# Reading a nanobody's interface with a DUF2470 protein

The starting design was a 125-residue nanobody, modelled with all three of its binding loops against a helical face of the target, a DUF2470 domain-containing protein from an Actinomycetes bacterium. Every structure and binding effect we will discuss was computed, not measured.

The target: MSFDPEIVAGVCGYMNSNQAENNVFMVQWLGERREATSATMIGFDETGVDFSARVGDEETVVRLPWTHEISTRDEVREQLFVLLDRAMQVYEP

The starting nanobody: QVQLVESGGGSVQAGGSLRLSCAASGTTYDILAFGWFRQAPGKEREGVAALSQLQSKLYYADSVKGRFTVSLDNAKNTVYLQMNSLKPEDTALYYCAATETVALRPLAVSSYAYWGQGTQVTVSA

Numbering runs sequentially along each chain, without an antibody scheme. In the binder's CDR1, Y29 lay against target R77, D30 hydrogen-bonded to target Y14, and L32 met target F81. In CDR2, L54 nestled among target F81, L84 and D85, while Q55 rested on target M88. In CDR3, E100 and V102 formed backbone hydrogen bonds with target N22, and T101 touched target E21 and N22. Binder V102 and L104 shared target F25, with L104 also reaching target M88 and Y91.

Each variant carried mutations in the binder and was compared with the working design, the best one up to that point.

## L54→M/L104→S

We begin with two leucines, L54 beside target F81, L84 and D85, and L104 beside target F25, M88 and Y91. With methionine and serine in their places, predicted binding was much weaker, and the starting design stayed. No reliable pose emerged. Serine probably gave up much of a hydrophobic contact, though the methionine may also have contributed.

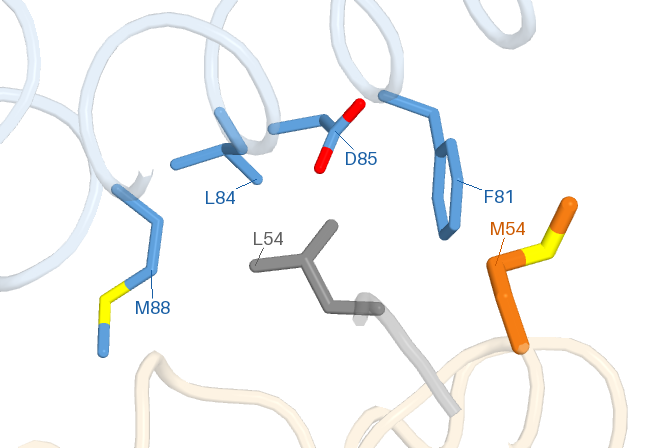
L54→M laid onto the earlier pose near target F81, L84, D85 and M88, with the old side chain gray, the new one orange and the target blue. These views use one predicted model apiece and draw its polar contacts as dashes; only those that persist from model to model count as bonds in the text.

## L54→F/L104→A

The same leucines, covering the patches around target F81 and F25, next became phenylalanine and alanine. Predicted affinity fell sharply, and the variant was dropped. It could not be placed with confidence, so we can only infer that the ring crowded its neighbors, that alanine left a gap, or both.

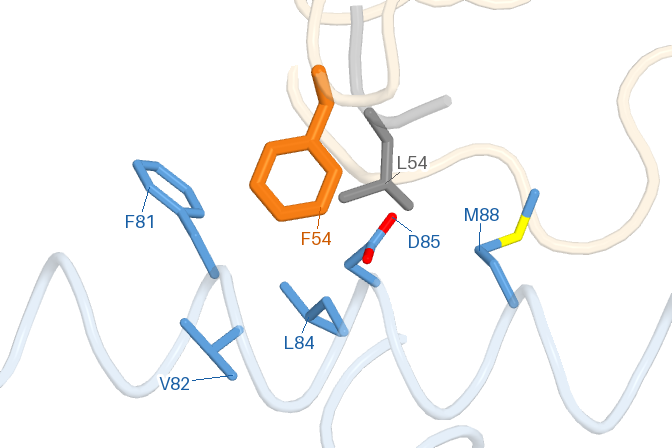
L54→F with target F81, V82, L84, D85 and M88.

## L32→Q/Q53→V

Binder L32, which leaned on target F81, became glutamine, while Q53, which only grazed that ring, became valine. The pair was computed to be highly unfavorable and was not kept. Its pose was uncertain. A polar amide may be a poor substitute for leucine against phenylalanine, and the added valine evidently did not rescue the design.

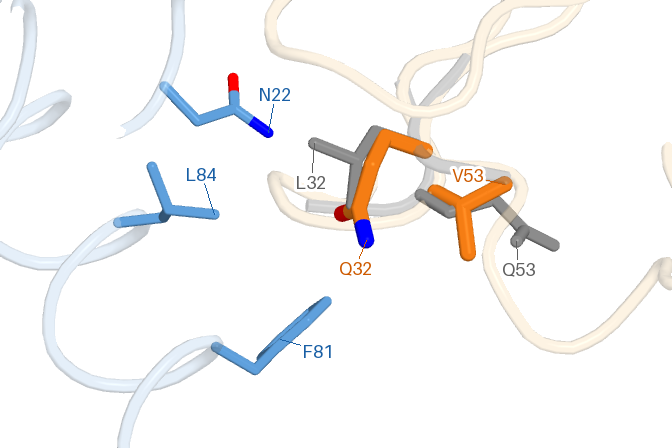
L32→Q/Q53→V laid onto the earlier pose, with target N22, F81 and L84.

## D30→E/E100→F

Here binder D30, hydrogen-bonded to target Y14, grew by one carbon, and E100, with its backbone bond to target N22, became aromatic. Predicted binding was greatly reduced, leaving the starting design in place. There was no dependable pose to inspect. The longer acid might have misaligned its hydrogen bond, or the ring might have disturbed CDR3.

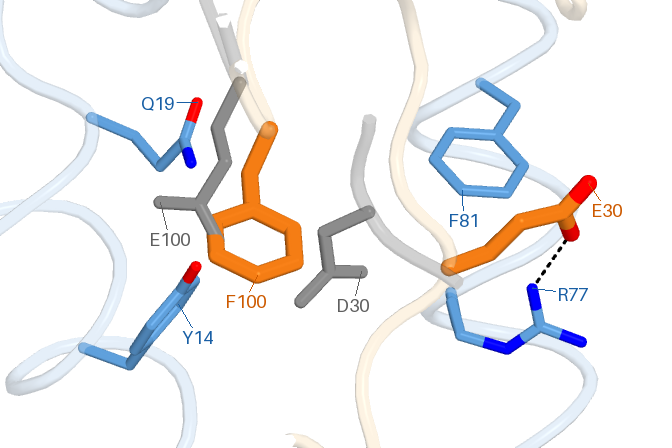
D30→E/E100→F with target Y14, Q19, R77 and F81.

## S52→R/Q55→R

Two CDR2 residues became arginine: S52, which had no steady partner, and Q55, which rested on target M88. Predicted affinity rose sharply, and this became the working design.

R52 lay along target M88 and formed a salt bridge with target E92. R55 touched target M88 and Q89, hydrogen-bonded to the latter, and made a backbone hydrogen bond with target D85. Elsewhere, binder Q53 settled onto target F81, and binder Y59 hydrogen-bonded to target E92. Arginine plausibly suited this region because its long stem can cover methionine while its charged tip reaches nearby acids. Neither mutation can be credited alone.

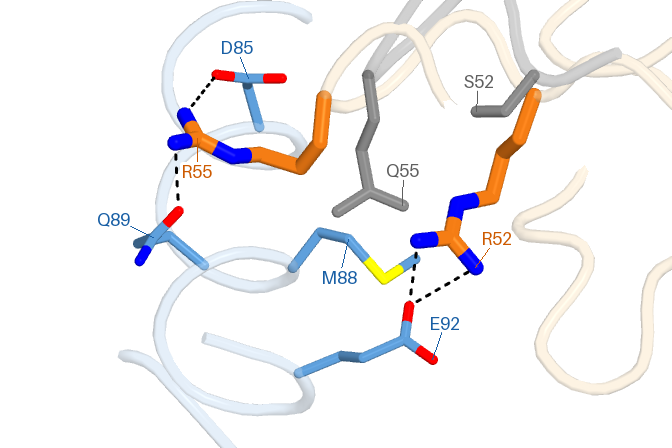
S52→R/Q55→R with target D85, M88, Q89 and E92.

## Q53→M/E100→N

Binder Q53, now against target F81, became methionine. E100, which in this design bonded to target Y14 as well as N22, became asparagine. Predicted binding was stronger, and both mutations were carried forward.

M53 stayed on target F81, and N100 kept the backbone bond to target N22. Position 100 lost its bond to target Y14, and a salt bridge between binder D30 and target R77 also disappeared. The contacts therefore do not explain the gain, although methionine may be the better partner for an aromatic ring.

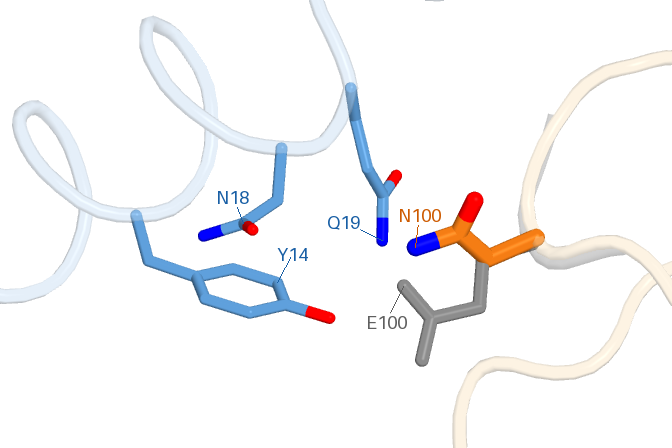
E100→N with target Y14, N18 and Q19.

## L54→G/R55→N

By now binder L54 touched target F81, L84, D85 and M88, and R55 engaged target D85, M88 and Q89. Changing them to glycine and asparagine made predicted binding far weaker, so the working design stood. No convincing pose was found. Glycine removes the side chain and loosens the backbone, while asparagine lacks arginine's reach and charge, and either could have unseated CDR2.

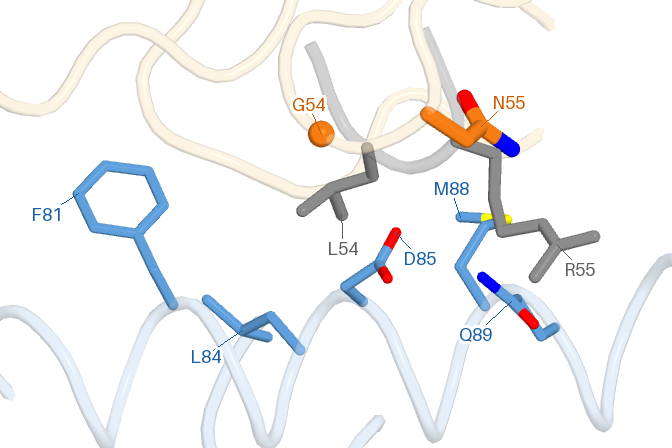
L54→G/R55→N with target F81, L84, D85, M88 and Q89.

## N100→Q/A103→V

In CDR3, N100, with its backbone bond to target N22, became glutamine, and A103, with no lasting contact, became valine. Predicted binding was improved, giving a new working design.

Q100 kept the backbone bond, V103 just brushed target M88, and binder L104 lost its contact with that methionine. These shifts offer no clear explanation. Perhaps the larger side chains helped shape the loop.

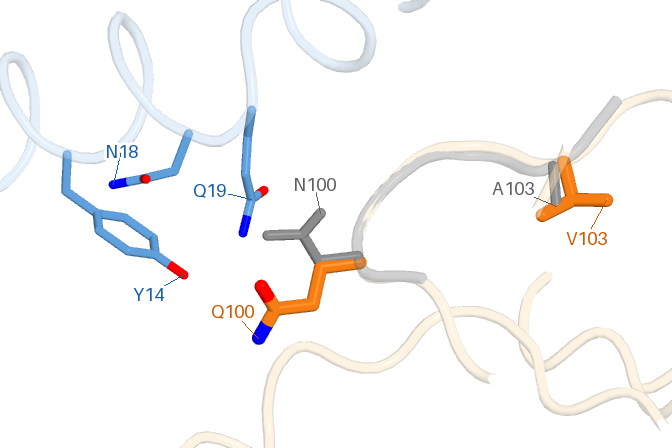
N100→Q/A103→V with target Y14, N18 and Q19.

## R55→T/K57→A

In this working design, R55 formed a salt bridge with target D85 alongside its other contacts, and K57 formed one with target E92. Replacing them with threonine and alanine was computed to be strongly unfavorable, and the variant was set aside.

T55 touched only target M88, A57 had no steady partner, and binder M53 left target F81. Removing positive charges opposite an acidic stretch was a likely cause.

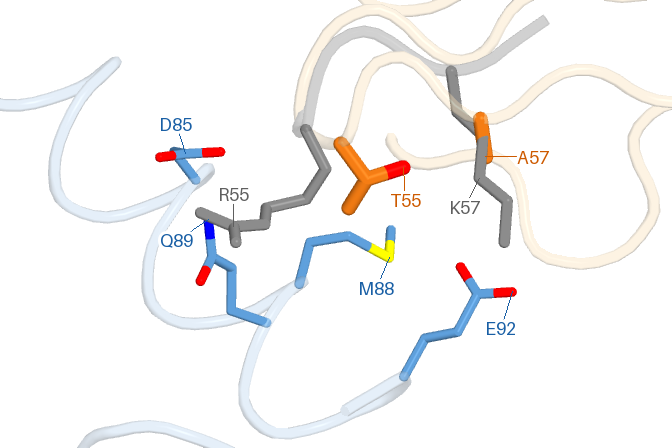
R55→T/K57→A with target D85, M88, Q89 and E92.

## V102→H/L104→W

Binder V102 had a backbone bond to target N22 and touched target F25, while L104 lay against target F25 and Y91. With histidine and tryptophan there, predicted affinity fell steeply, and neither was kept. The binder's placement was unresolved. These rings may have been too bulky for a surface that accommodated compact aliphatic groups.

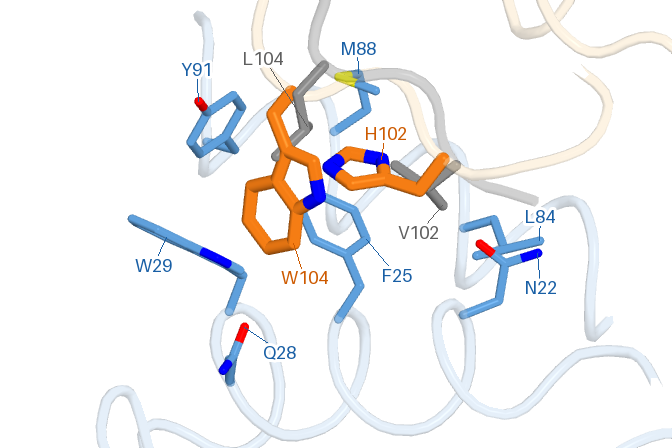
V102→H/L104→W with target N22, F25, Q28, W29, L84, M88 and Y91.

## R52→S/R55→Q

This variant returned R52, which met target M88 and E92, and R55, which met target D85, M88 and Q89, to their starting identities. Predicted binding was much reduced, so the arginines stayed.

S52 made no stable contact. Q55 hydrogen-bonded to target D85 and touched target Q89, but the salt bridges from both positions were gone. That suggests neutral hydrogen bonds could not replace the pair's charge and coverage of target M88.

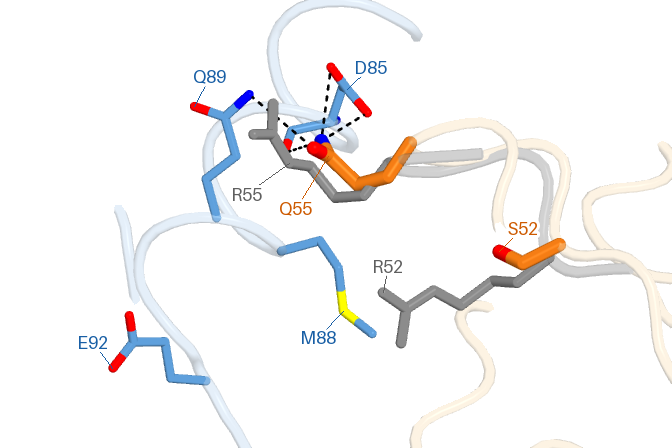
R52→S/R55→Q with target D85, M88, Q89 and E92.

## L54→F/L104→M

Binder L54, among target F81, L84, D85 and M88, became phenylalanine, and L104, on target F25 and Y91, became methionine. The result was far weaker predicted binding, and the leucines remained.

Both new residues kept the same partners. However, binder M53 lost target F81, and binder R55 lost its backbone bond and packing with target D85. The ring may have displaced its CDR2 neighbors, a reminder to look beyond the mutated residue.

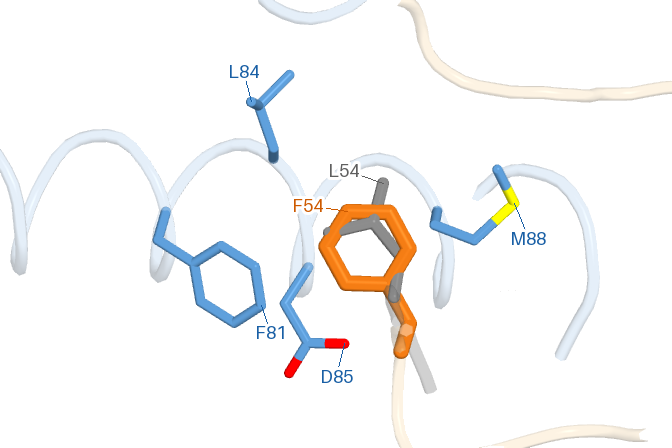
L54→F with target F81, L84, D85 and M88.

## D30→N/M53→R

Next, binder D30, which touched and hydrogen-bonded to target Y14, became asparagine, and M53, on target F81, became arginine. Predicted binding was essentially unchanged, and the working design was retained.

N30 kept the hydrogen bond without the packing, and R53 still lay on target F81. Position 30 may not need a charge, and arginine's stem may stand in for methionine, though opposing effects could also have cancelled.

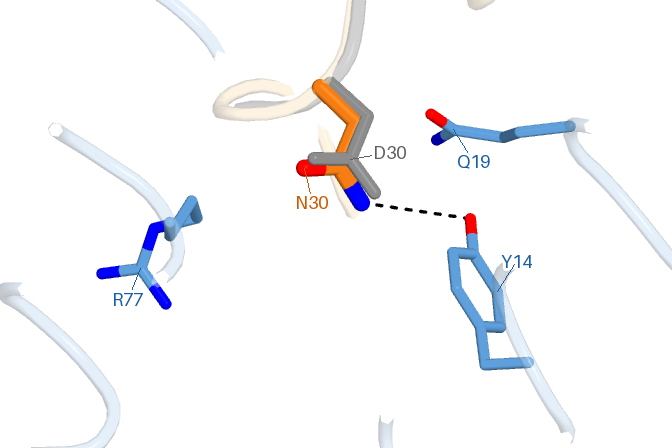
D30→N with target Y14, Q19 and R77.

## L54→P/K57→Y

Proline replaced L54 in the patch around target F81 and L84, and tyrosine replaced K57, the partner of target E92. Predicted affinity dropped a long way, and the variant was discarded. It had no trustworthy pose. Proline could have distorted CDR2, while tyrosine could not supply lysine's salt bridge.

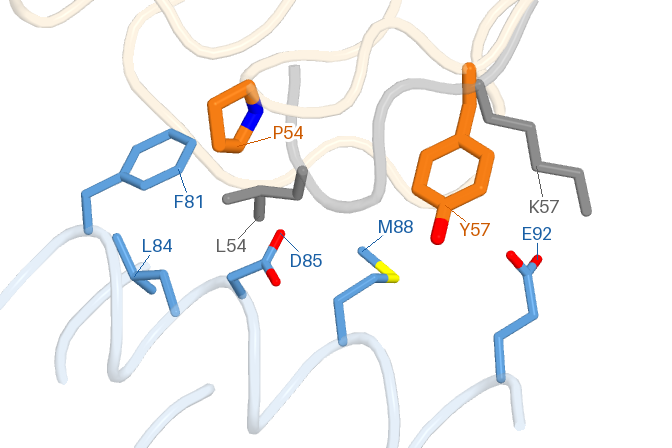
L54→P/K57→Y laid onto the earlier pose, with target F81, L84, D85, M88 and E92.

## Y29→W/L54→I

Binder Y29, against target R77, became tryptophan, and L54, against target F81, L84, D85 and M88, became its isomer. This was computed to be very unfavorable, and the working design held.

W29 touched target Y14 as well as R77, and I54 kept leucine's partners. Yet binder M53 lost target F81, and binder R55 no longer packed against target D85. Isoleucine branches closer to the backbone and may have shifted the loop, although the tryptophan cannot be excluded as a cause.

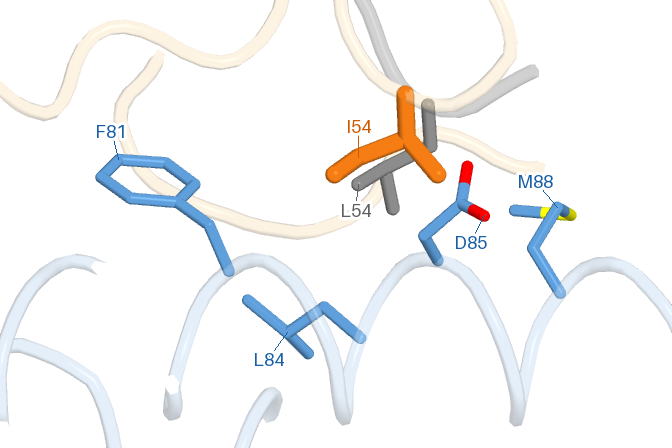
L54→I with target F81, L84, D85 and M88.

## R55→K/K57→P

Binder R55, engaged with target D85, M88 and Q89, became lysine, while K57, paired with target E92, became proline. Predicted binding was far weaker, and the mutations were not adopted.

K55 kept the backbone bond to target D85 and the packing against target M88 and Q89. Its salt bridge moved to target E92, and it bonded to the backbone of target E92 and P93. P57 had no steady contact, while binder L104 regained target M88. The new contacts apparently could not offset the lost salt bridge to target D85, strain from proline, or both.

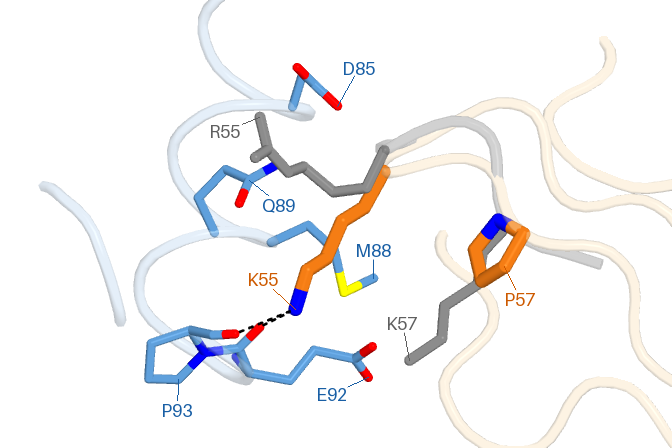
R55→K/K57→P with target D85, M88, Q89, E92 and P93.

## The resulting design: S52→R/Q53→M/Q55→R/E100→Q/A103→V

The best design overall was the one reached with N100→Q/A103→V. It had a confidently modelled interface and much stronger predicted binding than the start.

Its sequence: QVQLVESGGGSVQAGGSLRLSCAASGTTYDILAFGWFRQAPGKEREGVAALRMLRSKLYYADSVKGRFTVSLDNAKNTVYLQMNSLKPEDTALYYCAATQTVVLRPLAVSSYAYWGQGTQVTVSA

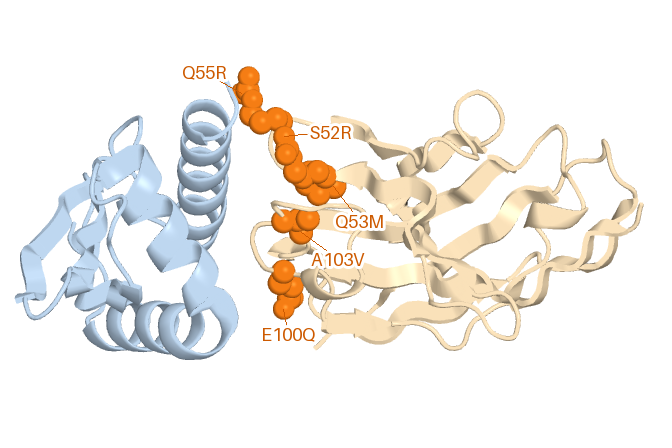
The whole final complex, with the target pale blue, the binder pale orange and side chains that differ from the start as orange spheres.

So what does this target want? The predictions favor long, positive side chains facing target D85 and E92: arginines at binder positions 52 and 55, which also cover target M88, and lysine at 57. They favor moderately sized hydrophobic groups on the neighboring surface, with binder L32, M53 and L54 around target F81, and binder V102 and L104 on the patch formed by target F25 and Y91.

The favored designs also kept backbone hydrogen bonds from binder positions 100 and 102 to target N22, and a hydrogen bond from position 30 to target Y14. Binder positions 30, 53 and 100 allowed some variety.

The predictions argue against removing CDR2's positive charges, putting glycine or proline into its contact positions, or replacing binder L54 or L104, even with similar residues. Because mutations always came in pairs, each of these single-position preferences remains an inference.